A binder for this site on a GIY-YIG domain-containing protein from Alphaproteobacteria had to meet a mixed surface of strands, helices and loops, where hydrophobic side chains lay among charged ones and backbone groups that would give up water on burial. All structures were computed, and changes in binding were judged from those models rather than by experiment.

Target sequence: MADKPTSAGHVSPPRGLKPHHPTPNYVYLIATCDAGQTRSYVGWTTDLEKRLAAHNAGTGAKSTRGRQWRLIHSEVFKTRGEAMAREYALKKDRSARRALMHAAGLDGGSV

Starting nanobody sequence: QVQLVESGGGLVQAGGSLRLSCAASGFTFSTAIFHWYRQAPGKEREWVAAINAGGGTTHYADSVKGRFTISRDNAKNTVYLQMNSLKPEDTAVYYCNVIIPSRSVEGAYYWGQGTQVTVSS

Here is the predicted structure of the unmutated complex.
Amino acid sequence: MADKPTSAGHVSPPRGLKPHHPTPNYVYLIATCDAGQTRSYVGWTTDLEKRLAAHNAGTGAKSTRGRQWRLIHSEVFKTRGEAMAREYALKKDRSARRALMHAAGLDGGSV
Amino acid sequence: QVQLVESGGGLVQAGGSLRLSCAASGFTFSTAIFHWYRQAPGKEREWVAAINAGGGTTHYADSVKGRFTISRDNAKNTVYLQMNSLKPEDTAVYYCNVIIPSRSVEGAYYWGQGTQVTVSS
Repeated sequence: MADKPTSAGHVSPPRGLKPHHPTPNYVYLIATCDAGQTRSYVGWTTDLEKRLAAHNAGTGAKSTRGRQWRLIHSEVFKTRGEAMAREYALKKDRSARRALMHAAGLDGGSV
Repeated sequence: QVQLVESGGGLVQAGGSLRLSCAASGFTFSTAIFHWYRQAPGKEREWVAAINAGGGTTHYADSVKGRFTISRDNAKNTVYLQMNSLKPEDTAVYYCNVIIPSRSVEGAYYWGQGTQVTVSS
């Protein structure tokens, strides 16, 4: 039974200062669904949940402040190098980003 | 309404094999990334394997690479973890985890309840 981290609070994802265990690396595409305007952002992280929350809290990046973001696409990689290379490629491939946003039910967006 | 139901755990002797299943519902299965994580008593939850969307690429922690295989059956909305050459150190509760696109950040991440795997020497 997995402990539900709802109440007692200290459920302990062992958010380690000692990460002897590998963590996956993610490339992600987020988009805003604010009325009338669609924007997108590509990033990478080792903690996708925390990073997405930071974007919505206004502490993720300058370009993402003040908006509510939804996850449109993500890819997982074992190594930082793979994730960083993919992030760079996706940032430069406007056609690929537009296709991903269209598949998620959004028309392209500004990047 | 998102549900992840793990099954297939149990007691097995070292050197043996076991296949875990994670049956998923309530979202578009083919667009989601799945992981297996595990947690032994008193230890940190650790990542085991990942599979990208579609019939996507797979990745493994070094401790299980070559012994474990993650796979997905998009027609059955099920993710599997085939575990071969099991060792006592593989004893843990195994959790299925999903990342679902087109959701808010608070609703993008879901965990199953876990299934116990015990490997005896």

Numbering ran sequentially along each chain, not by an antibody scheme. In the starting model, the binder's CDR1 and CDR2 covered the target's Y26 and S74 to K78, while CDR3 reached its strand residues L71 and I72 and the helix bearing L48, E49 and L52. Each mutant was compared with the parent, the best design at that point.

The first mutant combined G to R at position 54, T to G at position 57 and Y to F at position 109, and gave a predicted gain. Neither CDR2 position held a lasting contact before or after. In CDR3, F109 kept the tyrosine's contacts with the target's L48 and E49 and added L52, a plausible benefit of a less polar ring, although this mutant could not apportion credit. It became the parent.

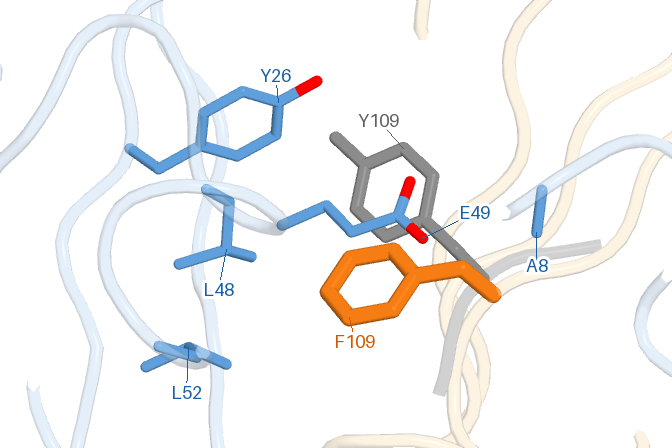
Y to F at position 109 near target L48, E49 and L52, with the old side chain gray, the new one orange and target residues blue. Dashes in these pictures mark polar contacts in a single prediction; the discussion ignores those that don't recur across predictions.

S to P at position 104, A to G at position 108 and Y to I at position 110 together left predicted affinity essentially unchanged. These CDR3 residues had at most grazed the target's R70 and L71, and their replacements made no stable contact. The parent was retained.

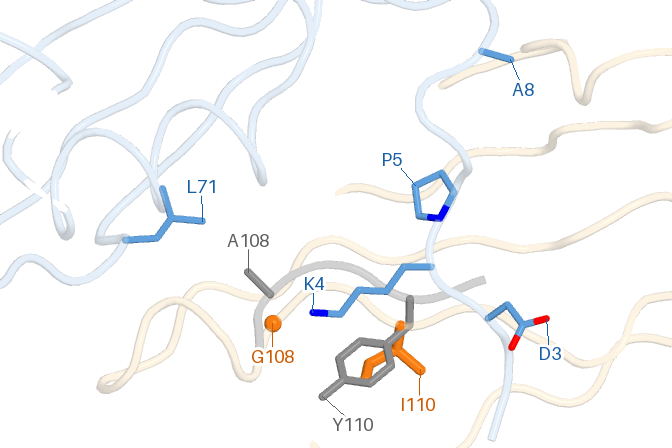
Y to I at position 110 and A to G at position 108, with target P5, A8 and L71.

With R to F at position 103, E to Q at position 106 and F to Y at position 109, predicted affinity decreased. F103 lay against the target's R70 but lacked the backbone hydrogen bond to its L71, and Q106 lost a faint contact with its N56. Y109 exchanged contact with target L52 for a hydrogen bond to the E49 backbone. All three were discarded.

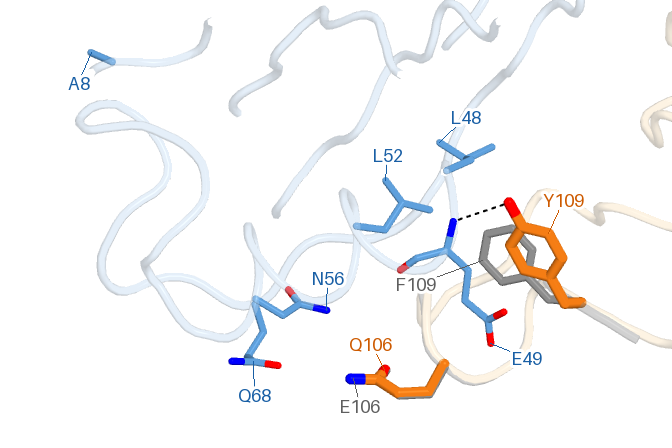
F to Y at position 109 and E to Q at position 106, with target L48, E49, L52 and N56.

I to R at position 100 produced a predicted gain. Either side chain only brushed the target's L71, so direct contacts did not explain it. The binder settled differently, bringing its I33, P101 and R103 against target Y26, I72 and R70, respectively, while R103 lost its backbone bond to L71. The effect may therefore have been indirect, through the shape of CDR3. This mutant became the parent.

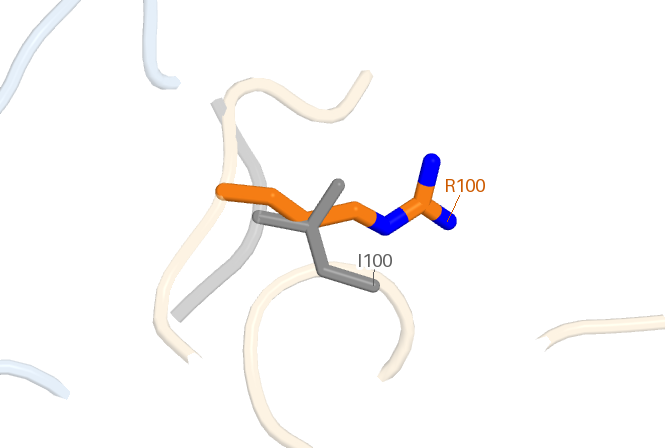
I to R at position 100, with no target residue near enough to be drawn.

No appreciable predicted change followed A to I at position 53, R to Y at position 103 and V to P at position 105. I53 only skimmed the target's H73 to E75, while Y103 and P105 preserved contacts with its R70 and L52. Removing the like-charge pairing with R70 brought no evident net benefit, and the parent stood.

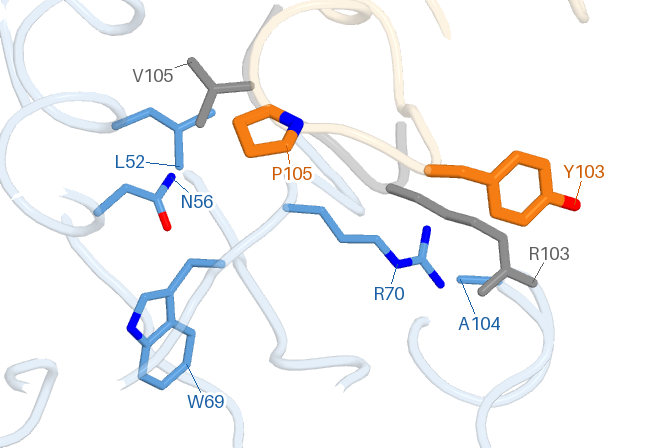
V to P at position 105 and R to Y at position 103, with target L52, N56 and R70 and the old binder superposed on the new pose.

F to V at position 109 caused a predicted loss. The phenyl ring had spanned the target's L48, E49 and L52, whereas valine reached only E49. It was probably too short to cover the leucines, and was not kept.

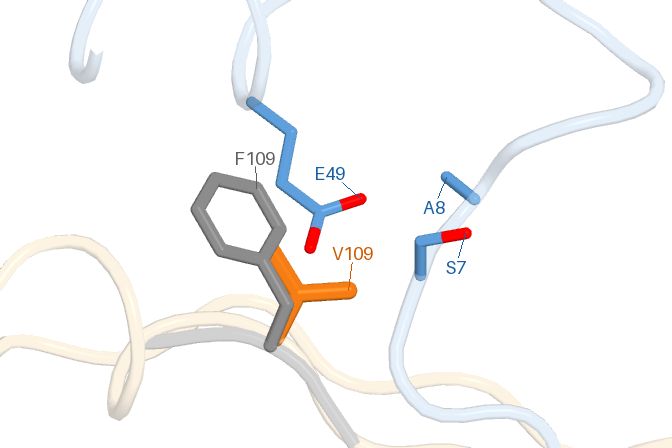
F to V at position 109 near target E49, with the old binder superposed on the new pose.

F to Y at position 109, this time alone, decreased predicted affinity. Tyrosine again bonded to the backbone of the target's E49 and lost L52. The hydroxyl apparently drew the ring away from hydrophobic contact worth more than the new bond. F109 stayed, and the result supported a role for it in the first mutant's gain.

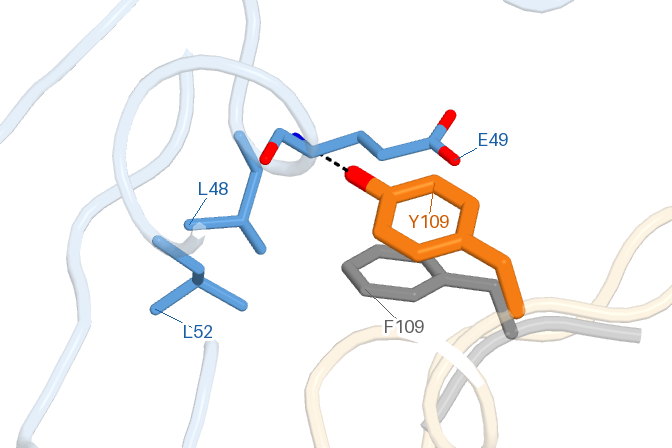
F to Y at position 109, with target L48, E49 and L52.

Predicted affinity held about level with P to G at position 101. Proline had rested on the target's I72, whereas glycine only grazed L71 and I72, suggesting that this contact was dispensable. The parent kept proline.

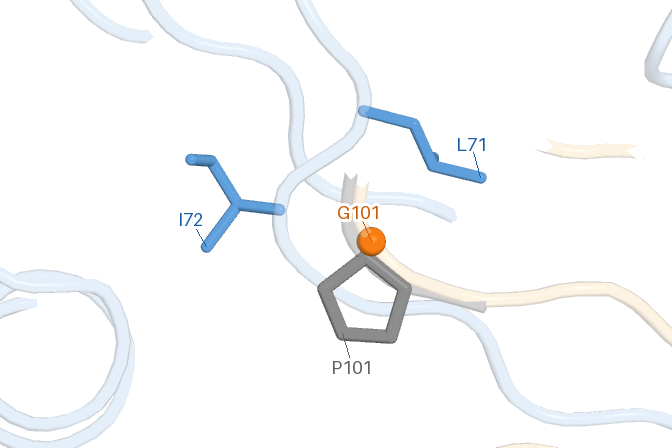
P to G at position 101 near target L71 and I72, with the old binder superposed on the new pose.

R to N at position 54, P to L at position 101 and R to P at position 103 jointly gave a predicted loss. N54 gave up a marginal contact with the target's L100, L101 still met its I72, and P103 retained little contact with its R70. The binder moved, no single cause could be assigned, and the set was dropped.

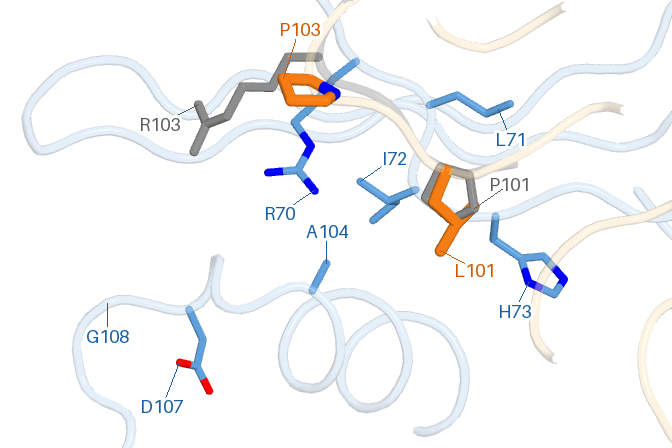
P to L at position 101 and R to P at position 103, with target R70, L71, I72 and H73.

I to V at position 51 was neutral in the prediction. Shortening this CDR2 residue removed only a glancing contact with the target's V76, and the substitution was not adopted.

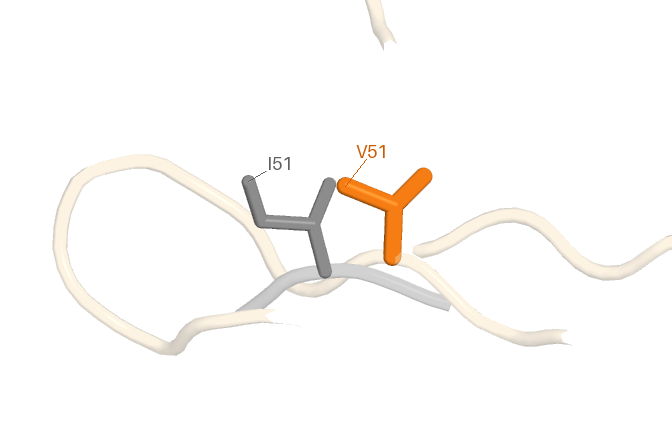
I to V at position 51, with no target residue near enough to be drawn.

A large predicted loss accompanied I to T at position 33. In CDR1, isoleucine had lain against the target's Y26, S74 and V76, and threonine replaced this packing with a hydrogen bond to the S74 backbone. The binder shifted, breaking bonds from its H35 to target Y26 and its Y60 to target K78, though its Y37 now bonded to Y26. A small polar residue seemed a poor fit for this hydrophobic patch, and I33 remained.

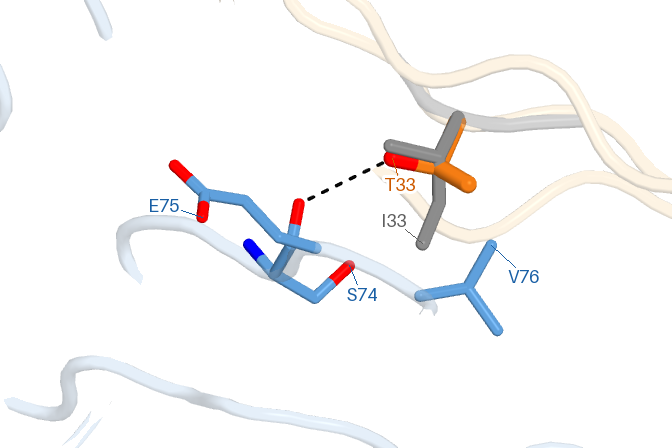
I to T at position 33 near target S74, E75 and V76, with the old binder superposed on the new pose.

For N to Y at position 52, predicted affinity decreased sharply. Asparagine had both touched the target's V76 and hydrogen-bonded to its backbone. The mutant could not be placed reliably, so loss of that bond and crowding by the ring remained conjectures. It was set aside.

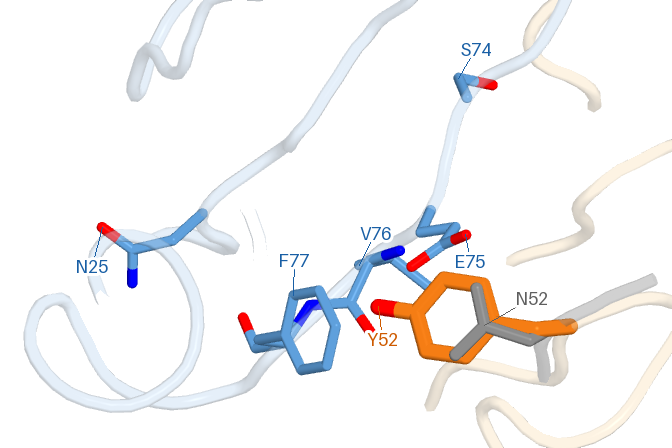
N to Y at position 52 near target S74 to F77, with the mutant superposed on the parent's pose.

R to S at position 103 made little predicted difference. Serine only brushed the target's W69 and R70, so lost packing against R70 may have offset relief of charge repulsion, or neither mattered much. The parent was unchanged.

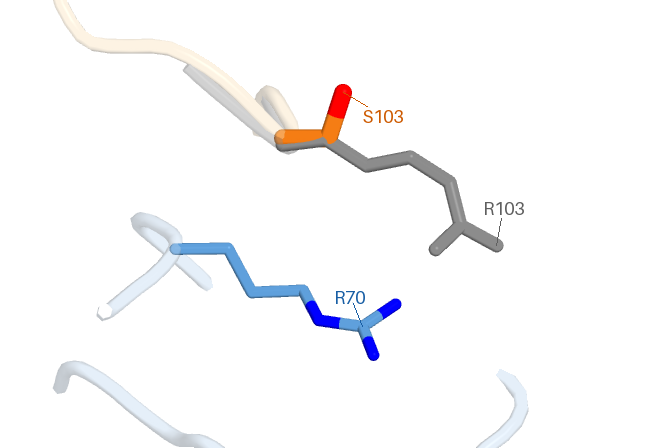
R to S at position 103 near target R70, with the old binder superposed on the new pose.

P to L at position 101, made singly, led to a predicted loss. Leucine still contacted the target's I72, but the binder was displaced, its S102 losing a backbone bond to target L71 and its I33 leaving target Y26. Since glycine had been tolerated, added bulk was a likelier cause than lost proline rigidity. Leucine was not carried forward.

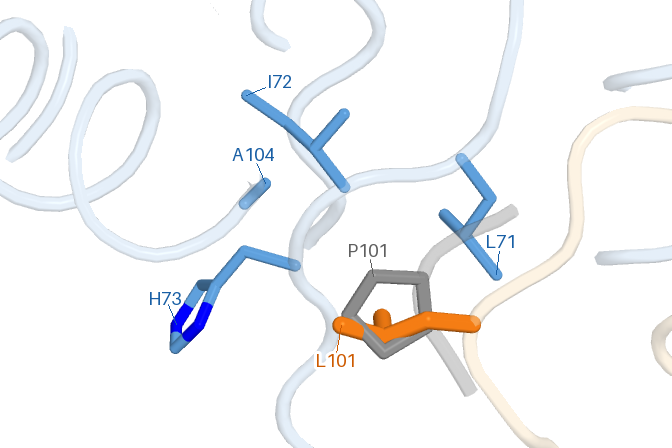
P to L at position 101, with target L71, I72 and H73.

N to I at position 52 decreased predicted affinity steeply. Isoleucine kept contact with the target's V76 but could not bond to its backbone, and the binder's I33, A50 and Y60 lost contacts with target Y26, V76 and K78, respectively. Together with the tyrosine result, this suggested that the amide anchored CDR2 to the strand. N52 was kept.

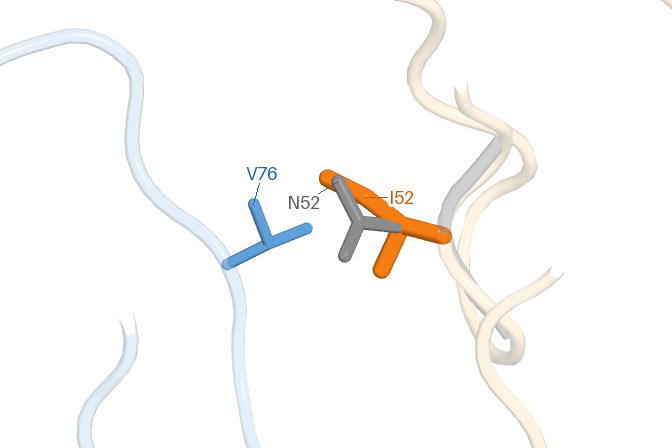
N to I at position 52 near target V76, with the old binder superposed on the new pose.

G to S at position 57, G to N at position 107 and A to S at position 108 yielded no clear predicted change. S57 and N107 formed no persistent contacts. S108 sat more closely against the target's L71, and the binder's S102 backbone bonded to target R70, without evident benefit. The parent stood.

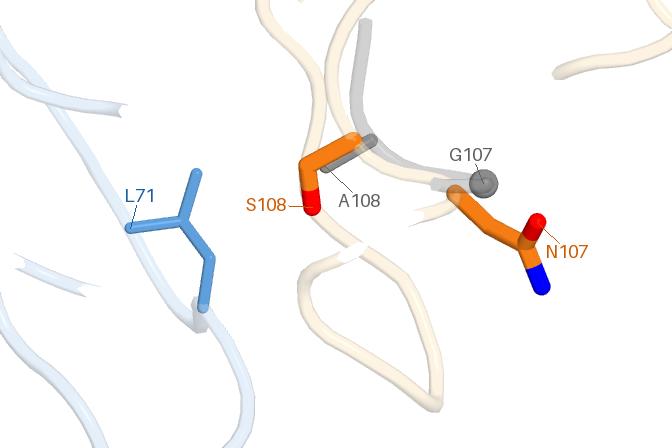
A to S at position 108 and G to N at position 107, with target L71.

With S to T at position 102, predicted affinity increased. Threonine preserved the backbone pairing with the target's L71 and added a bond from its own backbone to R70, while the binder's V105 moved from target L52 to N56 and Q68. The R70 bond had also appeared in the preceding mutant, so it was probably not the whole explanation. The branched side chain may have stabilized an extended, strand-like backbone. This mutant became the parent.

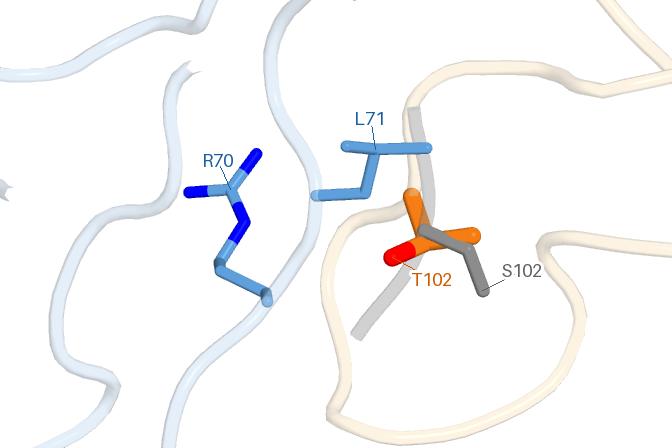
S to T at position 102, with target R70 and L71.

N to G at position 52, S to L at position 104 and F to H at position 109 resulted in a large predicted loss. No trustworthy model of the complex emerged. The parent's bond from N52 to target V76 and its phenyl ring against target L48 and L52 were both removed, and were likelier causes than the peripheral position 104, but the effects were not separated. The mutant was discarded.

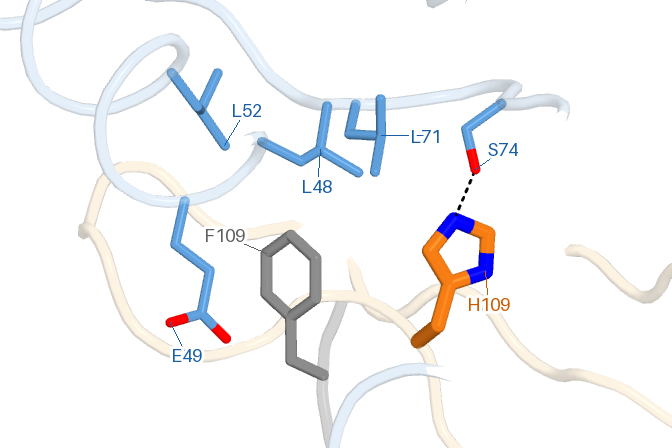
F to H at position 109, with target L48, E49 and L52.

The best design carried R54, G57, R100, T102 and F109. Its interface was modelled with confidence, and its predicted affinity was far above that of the starting nanobody.

Final sequence: QVQLVESGGGLVQAGGSLRLSCAASGFTFSTAIFHWYRQAPGKEREWVAAINARGGGTHYADSVKGRFTISRDNAKNTVYLQMNSLKPEDTAVYYCNVIRPTRSVEGAFYWGQGTQVTVSS

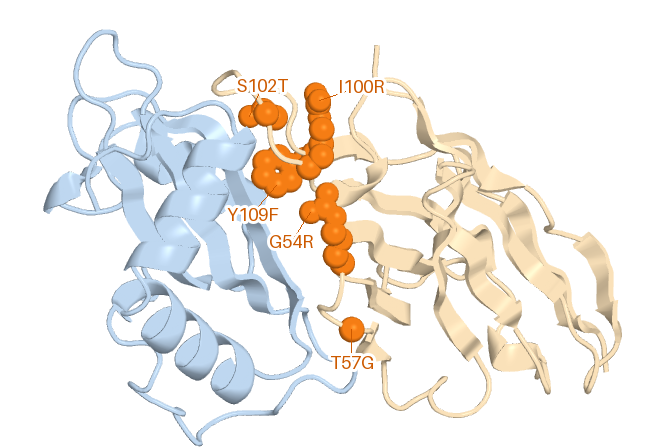
The final complex, with the target pale blue, the binder pale orange and side chains differing from the start as orange spheres.

Overall, the predictions favored a binder with hydrophobic isoleucine at position 33 against the target's Y26 and V76, a compact amide at position 52 bonding to the V76 backbone, and a nonpolar aromatic ring at position 109 across L48 and L52. In CDR3 they also preferred threonine at position 102, pairing with the target's L71, and arginine at position 100, for less clear reasons. The binder's H35 at target Y26 and its H59, Y60 and D62 around target K78 contributed contacts but were never varied, while position 103 tolerated serine. The models disfavored bulk at position 101, loss of the amide at position 52, a short side chain at position 109, and trading hydrophobic packing for a hydrogen bond at positions 33 and 109.